# Replacements in a minibinder against a Chamaesiphon Hfq-related protein

The target is an Hfq-related RNA-binding protein from an unclassified Chamaesiphon.

Target sequence: MSELDVNLPSTRQTQGSIKDKIEVSIKLLTGDVFVGRIVWQDPQCLFFTDTNDRKTLISRRAIAYIQYQ

Starting binder sequence: SNIRLIVSPRELIEFVRSLASKIPGVSYEEFRRRVLAAKSEKEIRRLAIMLAKGQGVLEPDEDDEEAWSEDAKEIIEEFVEILKVFKEIILNQ

All structures and outcomes described here are computed, not measured, and real binding may differ.

## 1. Arginine 4 to methionine

By the model's reckoning, this variant is a weaker binder than the template (the best design so far, here the starting sequence). The replacement removes a positive charge from the binder's strand, but neither design docks reliably, so contacts offer no explanation.

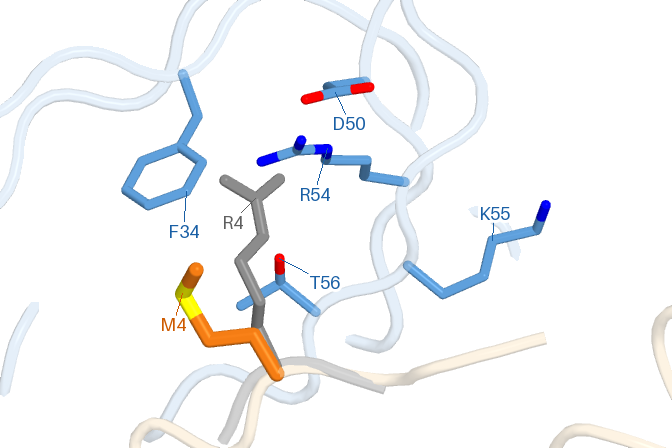
Arginine 4 to methionine near target Phe34, Asp50 and Arg54, with the old side chain gray, the new one orange and target residues blue. The close-ups each come from a single predicted structure, whose polar contacts are dashed; a bond that most other predictions lack is treated as absent in the text.

## 2. Isoleucine 3 to leucine and phenylalanine 15 to valine

Following these replacements, the binder is predicted to bind more strongly. It gains a defined pose: Leu3, just before the strand, rests against target Phe47, Lys55 and Thr56, while Val15, in the first helix, meets target Trp40 and Cys45. Both plausibly bury hydrophobic surface, though their contributions cannot be separated. This variant becomes the template.

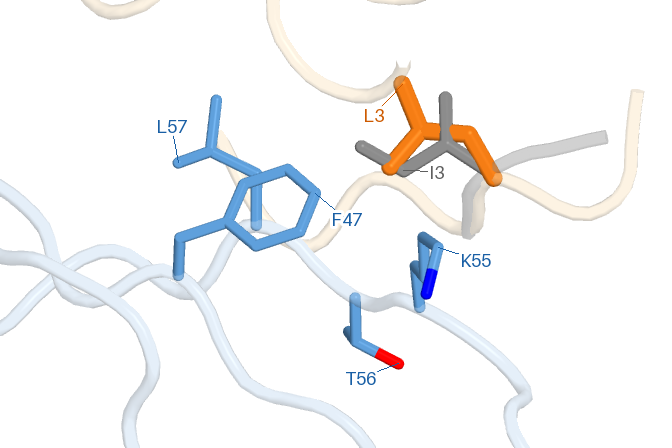
Isoleucine 3 to leucine, with target Phe47, Lys55, Thr56 and Leu57.

## 3. Glutamate 14 to asparagine

For predicted binding, this first-helix replacement is inconsequential. Glu14 only grazes target Met1 and Gln44, whereas Asn14 lies against Gln44 and hydrogen-bonds to it. Binder Ile6 meanwhile loses contact with target Leu28. The template is unchanged.

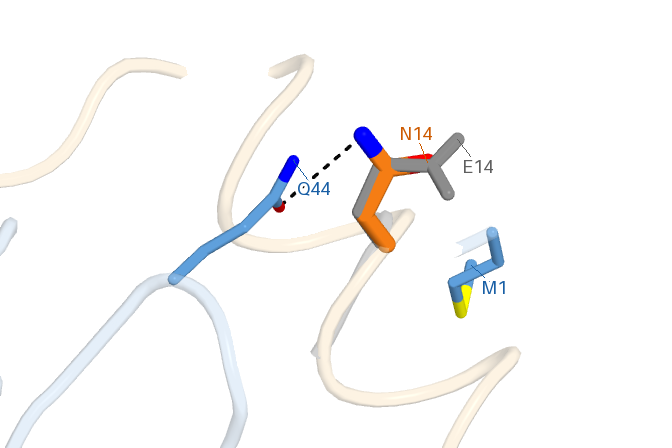
Glutamate 14 to asparagine, with target Met1 and Gln44.

## 4. Arginine 17 to glutamate and lysine 22 to phenylalanine

The model rates this variant a weaker binder than the template. In the first helix, Arg17 touches target Met1 and Lys22 brushes target Glu3; without them, no reliable pose emerges. Losing positive charge near the target's acidic N-terminal segment may matter, but neither replacement is tested alone.

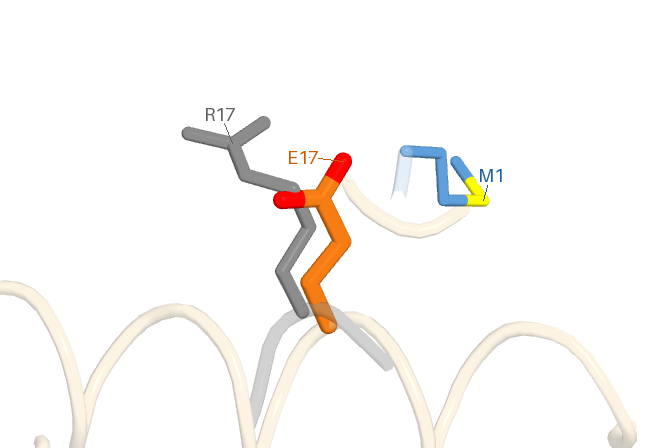
Arginine 17 to glutamate, with target Met1.

## 5. Isoleucine 89 to valine

With this replacement, the binder is expected to bind about as strongly as before. Neither side chain, late in the fourth helix, makes lasting target contact, which probably explains the indifference. The template keeps Ile89.

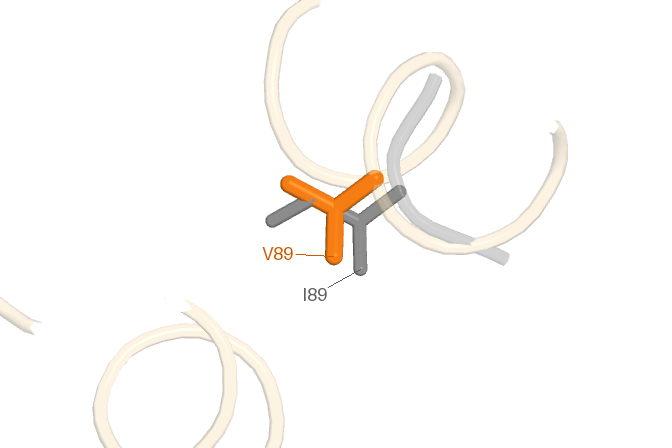
Isoleucine 89 to valine, with no target residue close enough to be drawn.

## 6. Arginine 4 to methionine

For computed binding, this replacement makes little difference on the current template. Met4 gives up arginine's salt bridge to target Asp50 and hydrogen bond to Thr56, but also escapes the like charge of target Arg54. Packing against target Phe34 and Thr56 persists, as do backbone hydrogen bonds to Lys55 and Leu57, suggesting that strand pairing matters more here than charge. Arg4 stays.

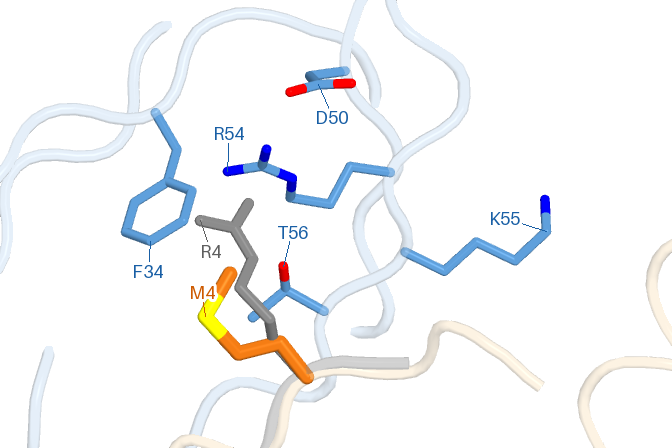
Arginine 4 to methionine, with target Phe34, Asp50, Arg54, Lys55 and Thr56.

## 7. Isoleucine 6 to leucine and glutamate 11 to isoleucine

By the model's reckoning, this variant is a far weaker binder, and its docking becomes uncertain. In the template's strand, Ile6 nestles among target Leu28, Phe34, Thr56 and Ile58 and forms backbone hydrogen bonds with Leu57 and Ser59. Glu11, in the first helix, hydrogen-bonds to target Ser59. Leucine is less strand-favoring than isoleucine, and Ile11 has no polar side-chain group; either could be responsible.

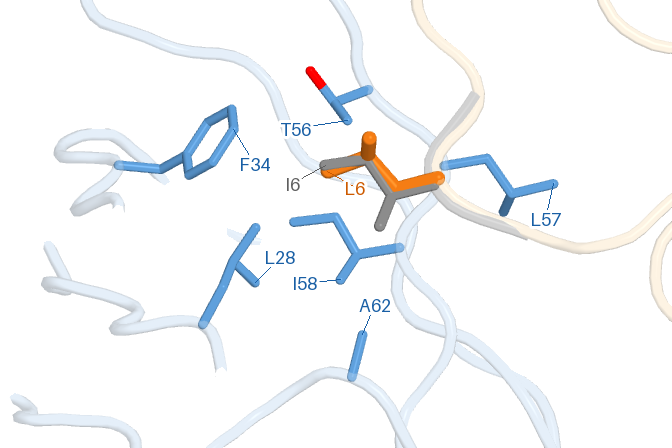
Isoleucine 6 to leucine, with target Leu28, Phe34, Thr56 and Ile58.

## 8. Isoleucine 82 to valine

Following this replacement, predicted binding is much stronger. Ile82, in the fourth helix, touches target Trp40 and Phe47, while Val82 touches only Trp40. That loss does not explain the gain, although a smaller side chain might let the helix settle better against the aromatic rings. The variant becomes the template.

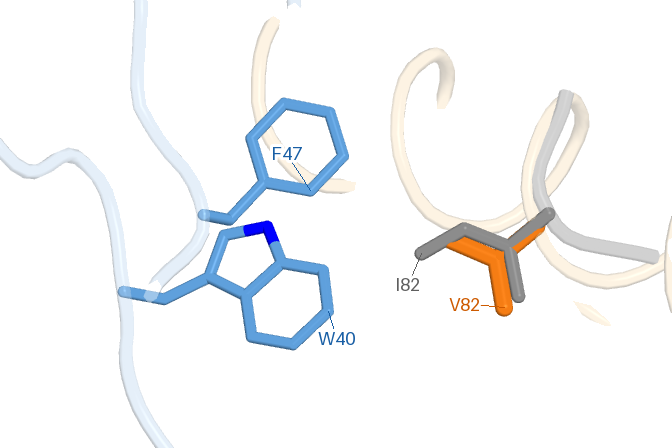
Isoleucine 82 to valine, with target Trp40 and Phe47.

## 9. Glutamate 14 to asparagine

In the prediction, this replacement again leaves binding essentially unaltered. Glancing contacts with target Asp42 and Gln44 give way to packing and a hydrogen bond with Gln44. Such a bond may merely substitute for one to water. Glu14 is retained.

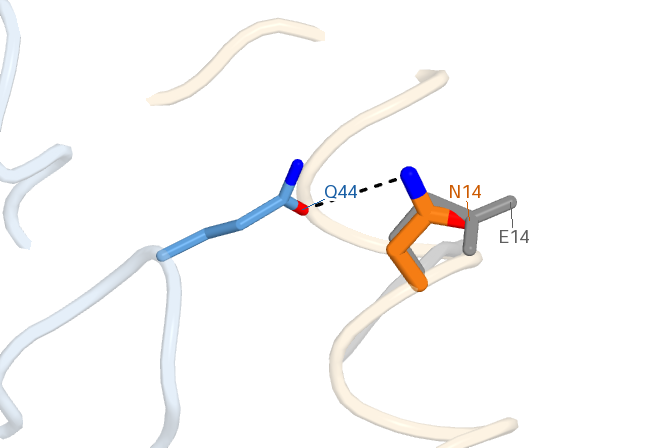
Glutamate 14 to asparagine, with target Gln44.

## 10. Leucine 5 to methionine

The Met5 variant is modelled as a weaker binder than the template. Both side chains lean from the strand onto target Leu57, but neighboring Ile6 loses target Ile58, and a new salt bridge from binder Lys22 to target Glu3 does not compensate. Flexible methionine may support the strand's packing less well.

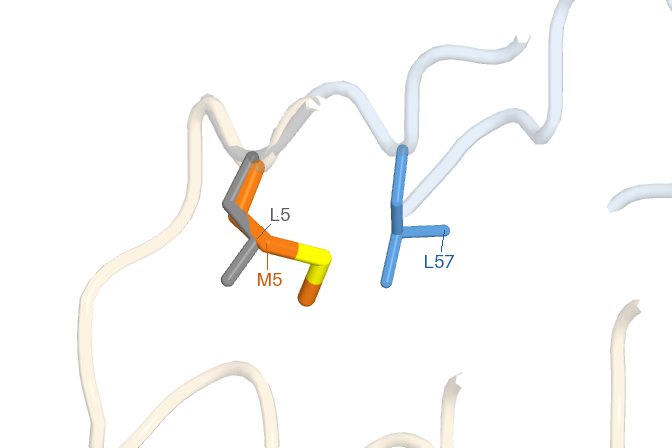
Leucine 5 to methionine, with target Leu57.

## 11. Aspartate 71 to phenylalanine

After this replacement, the binder is expected to bind far more weakly. Asp71, in the fourth helix, forms a salt bridge with target Lys21; with Phe71, the model cannot place the binder confidently. Both the missing charge and the ring's bulk could contribute.

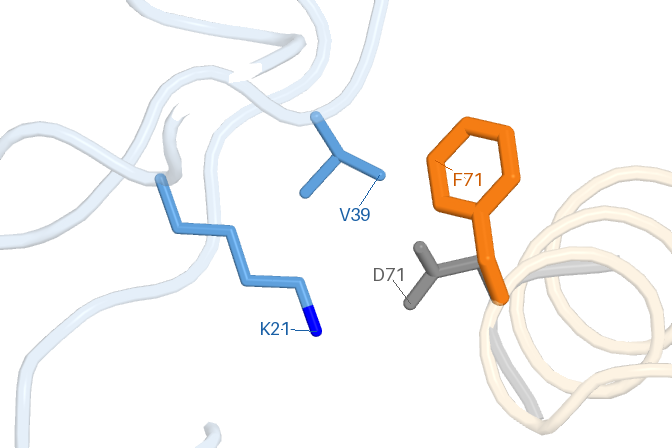
Aspartate 71 to phenylalanine, with target Lys21 and Val39.

## 12. Glutamate 14 to tyrosine and valine 15 to methionine

For predicted binding, this pair is harmful. Tyr14 rests on target Gln44, which glutamate only skims. Met15 keeps target Trp40 but trades Cys45 for Asp42 and Leu57, and binder Arg4 gains contact with target Arg54. The larger side chains may crowd the first helix, though neither can be singled out.

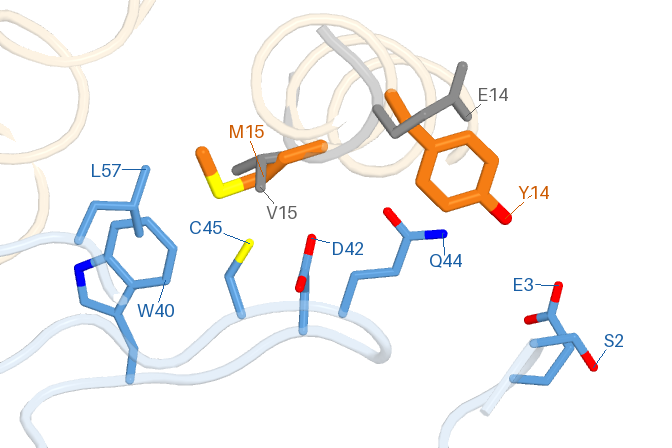
Glutamate 14 to tyrosine and valine 15 to methionine, with target Trp40, Asp42, Gln44, Cys45 and Leu57.

## 13. Leucine 3 to tyrosine and arginine 4 to methionine

By the model's estimate, this variant is a far weaker binder than the template. No dependable pose remains in place of Leu3's packing on target Phe47, Lys55 and Thr56 and Arg4's strand pairing. Because the preceding template tolerates Met4, the bulky Tyr3 is the likelier cause, but it is not tested alone.

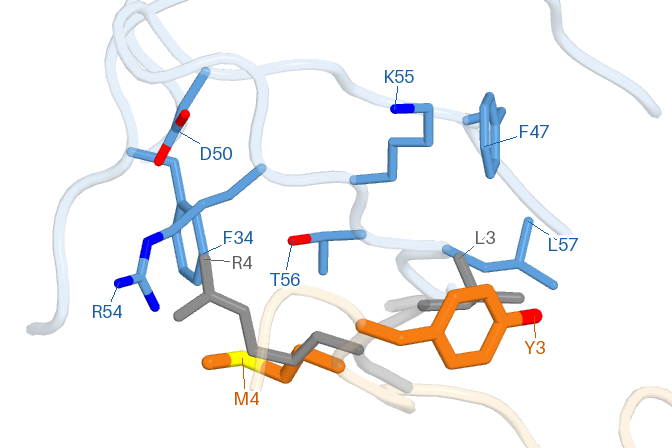
Leucine 3 to tyrosine and arginine 4 to methionine, with target Phe34, Phe47, Lys55, Thr56 and Leu57.

## 14. Glutamate 74 to glutamine

Following this replacement, computed binding is weaker. From the fourth helix, Glu74 forms salt bridges with target Arg37 and Lys55, whereas Gln74 manages only a hydrogen bond to Arg37. Since the two side chains are similar in shape, the charge appears to be what counts.

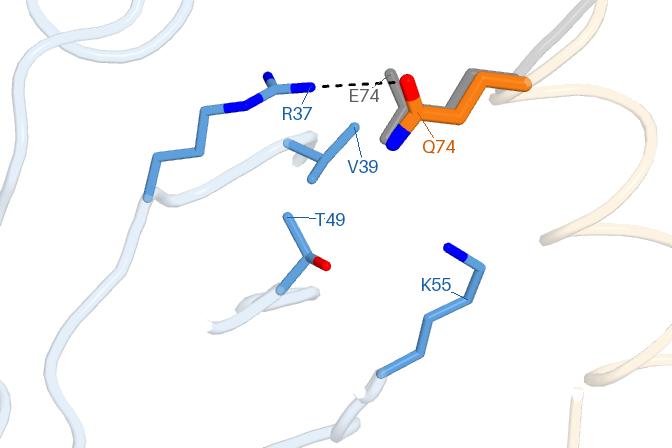
Glutamate 74 to glutamine, with target Arg37 and Lys55.

## 15. Valine 7 to methionine

For modelled binding, this replacement is beneficial. In the loop after the strand, Met7 keeps valine's contacts with target Leu57 and Ser59 but not Ile58. Elsewhere, binder Lys22 and Glu74 gain packing on target Glu3 and Val39, respectively, while binder Val15 leaves target Trp40. The benefit may come from this wider readjustment. Met7 joins the template.

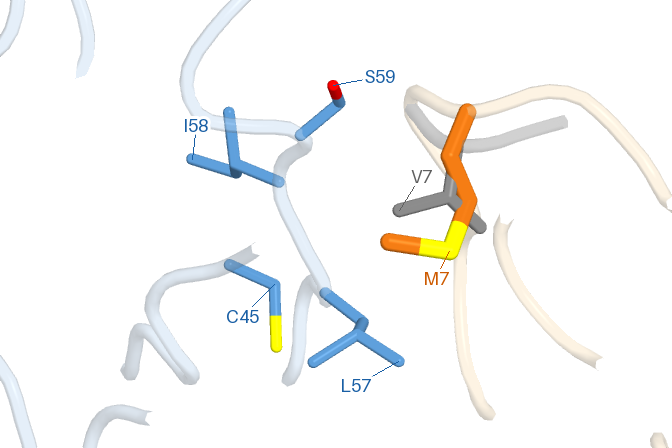
Valine 7 to methionine, with target Leu57, Ile58 and Ser59.

## 16. Phenylalanine 79 to tyrosine

The model judges this variant a weaker binder than the template. Both rings reach from the fourth helix to target Trp40, and binder Lys22 loses contact with target Glu3. The contacts explain little, although the added hydroxyl may be costly in hydrophobic surroundings.

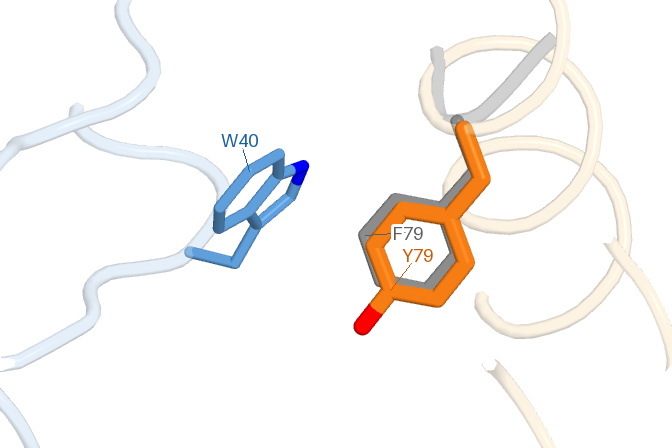
Phenylalanine 79 to tyrosine, with target Trp40.

## 17. Valine 26 to methionine and glutamate 78 to serine

Following these replacements, the binder is predicted to bind more strongly. Loop position 26 has no persistent target contact before or after. In the fourth helix, Ser78 preserves glutamate's hydrogen bond to target Trp40 and packing on Phe47, but loses Val39 and a salt bridge to Lys55. Binder Lys22 again leaves target Glu3. These losses do not explain the gain, and neither replacement can be credited alone. Both are carried forward.

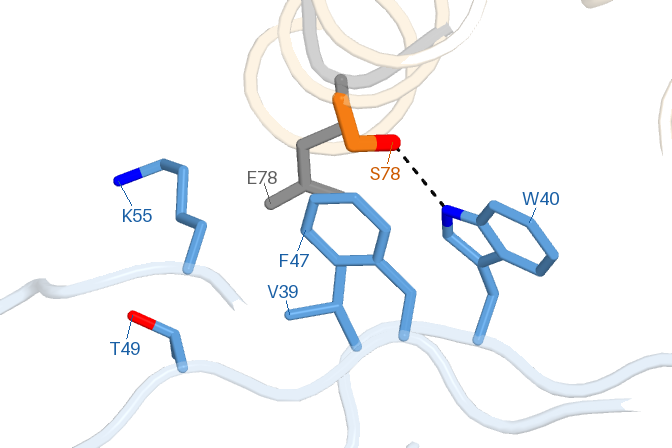
Glutamate 78 to serine, with target Val39, Trp40, Phe47 and Lys55.

## What the predictions favor

The best design overall is variant 17, which carries Leu3, Met7, Val15, Met26, Ser78 and Val82. It docks confidently and is predicted to bind far more strongly than the starting design.

Final binder sequence: SNLRLIMSPRELIEVVRSLASKIPGMSYEEFRRRVLAAKSEKEIRRLAIMLAKGQGVLEPDEDDEEAWSEDAKEIIESFVEVLKVFKEIILNQ

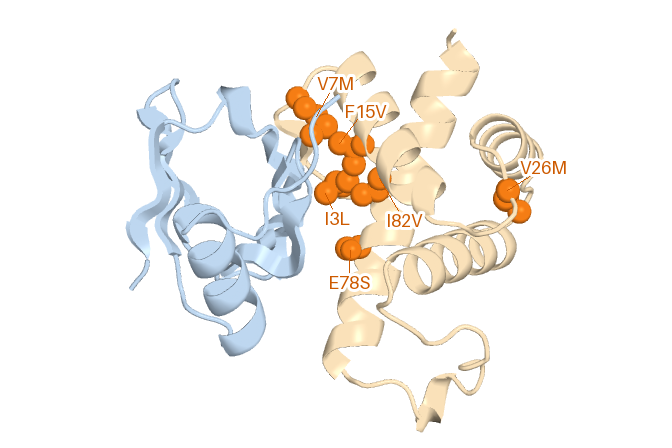
The final complex, with the target pale blue, the binder pale orange and side chains that differ from the start as orange spheres.

The predictions favor a binder strand that pairs, through the backbone of Arg4 and Ile6, with target Lys55, Leu57 and Ser59. Aliphatic side chains support it: binder Leu3 on target Phe47, binder Leu5 and Met7 on target Leu57, and binder Ile6 among target Leu28, Phe34 and Ile58. In the first helix, binder Glu11 hydrogen-bonds to target Ser59 and the compact Val15 meets target Cys45.

The binder's fourth helix covers the target's aromatic patch, with Ile75 and Phe79 on Trp40, Val82 now on Phe47, and Ser78 meeting both. Valine is strongly preferred to isoleucine at binder position 82. Acidic side chains are favored at binder positions 71 and 74, opposite target Lys21 and Arg37.

The predictions argue against removing those two charges, and against methionine at binder position 5 or tyrosine at 79. With less certainty, since the evidence comes from paired replacements, they also disfavor bulkier residues at binder positions 3 and 15, disturbing Ile6 and Glu11, and losing the positive charges at 17 and 22.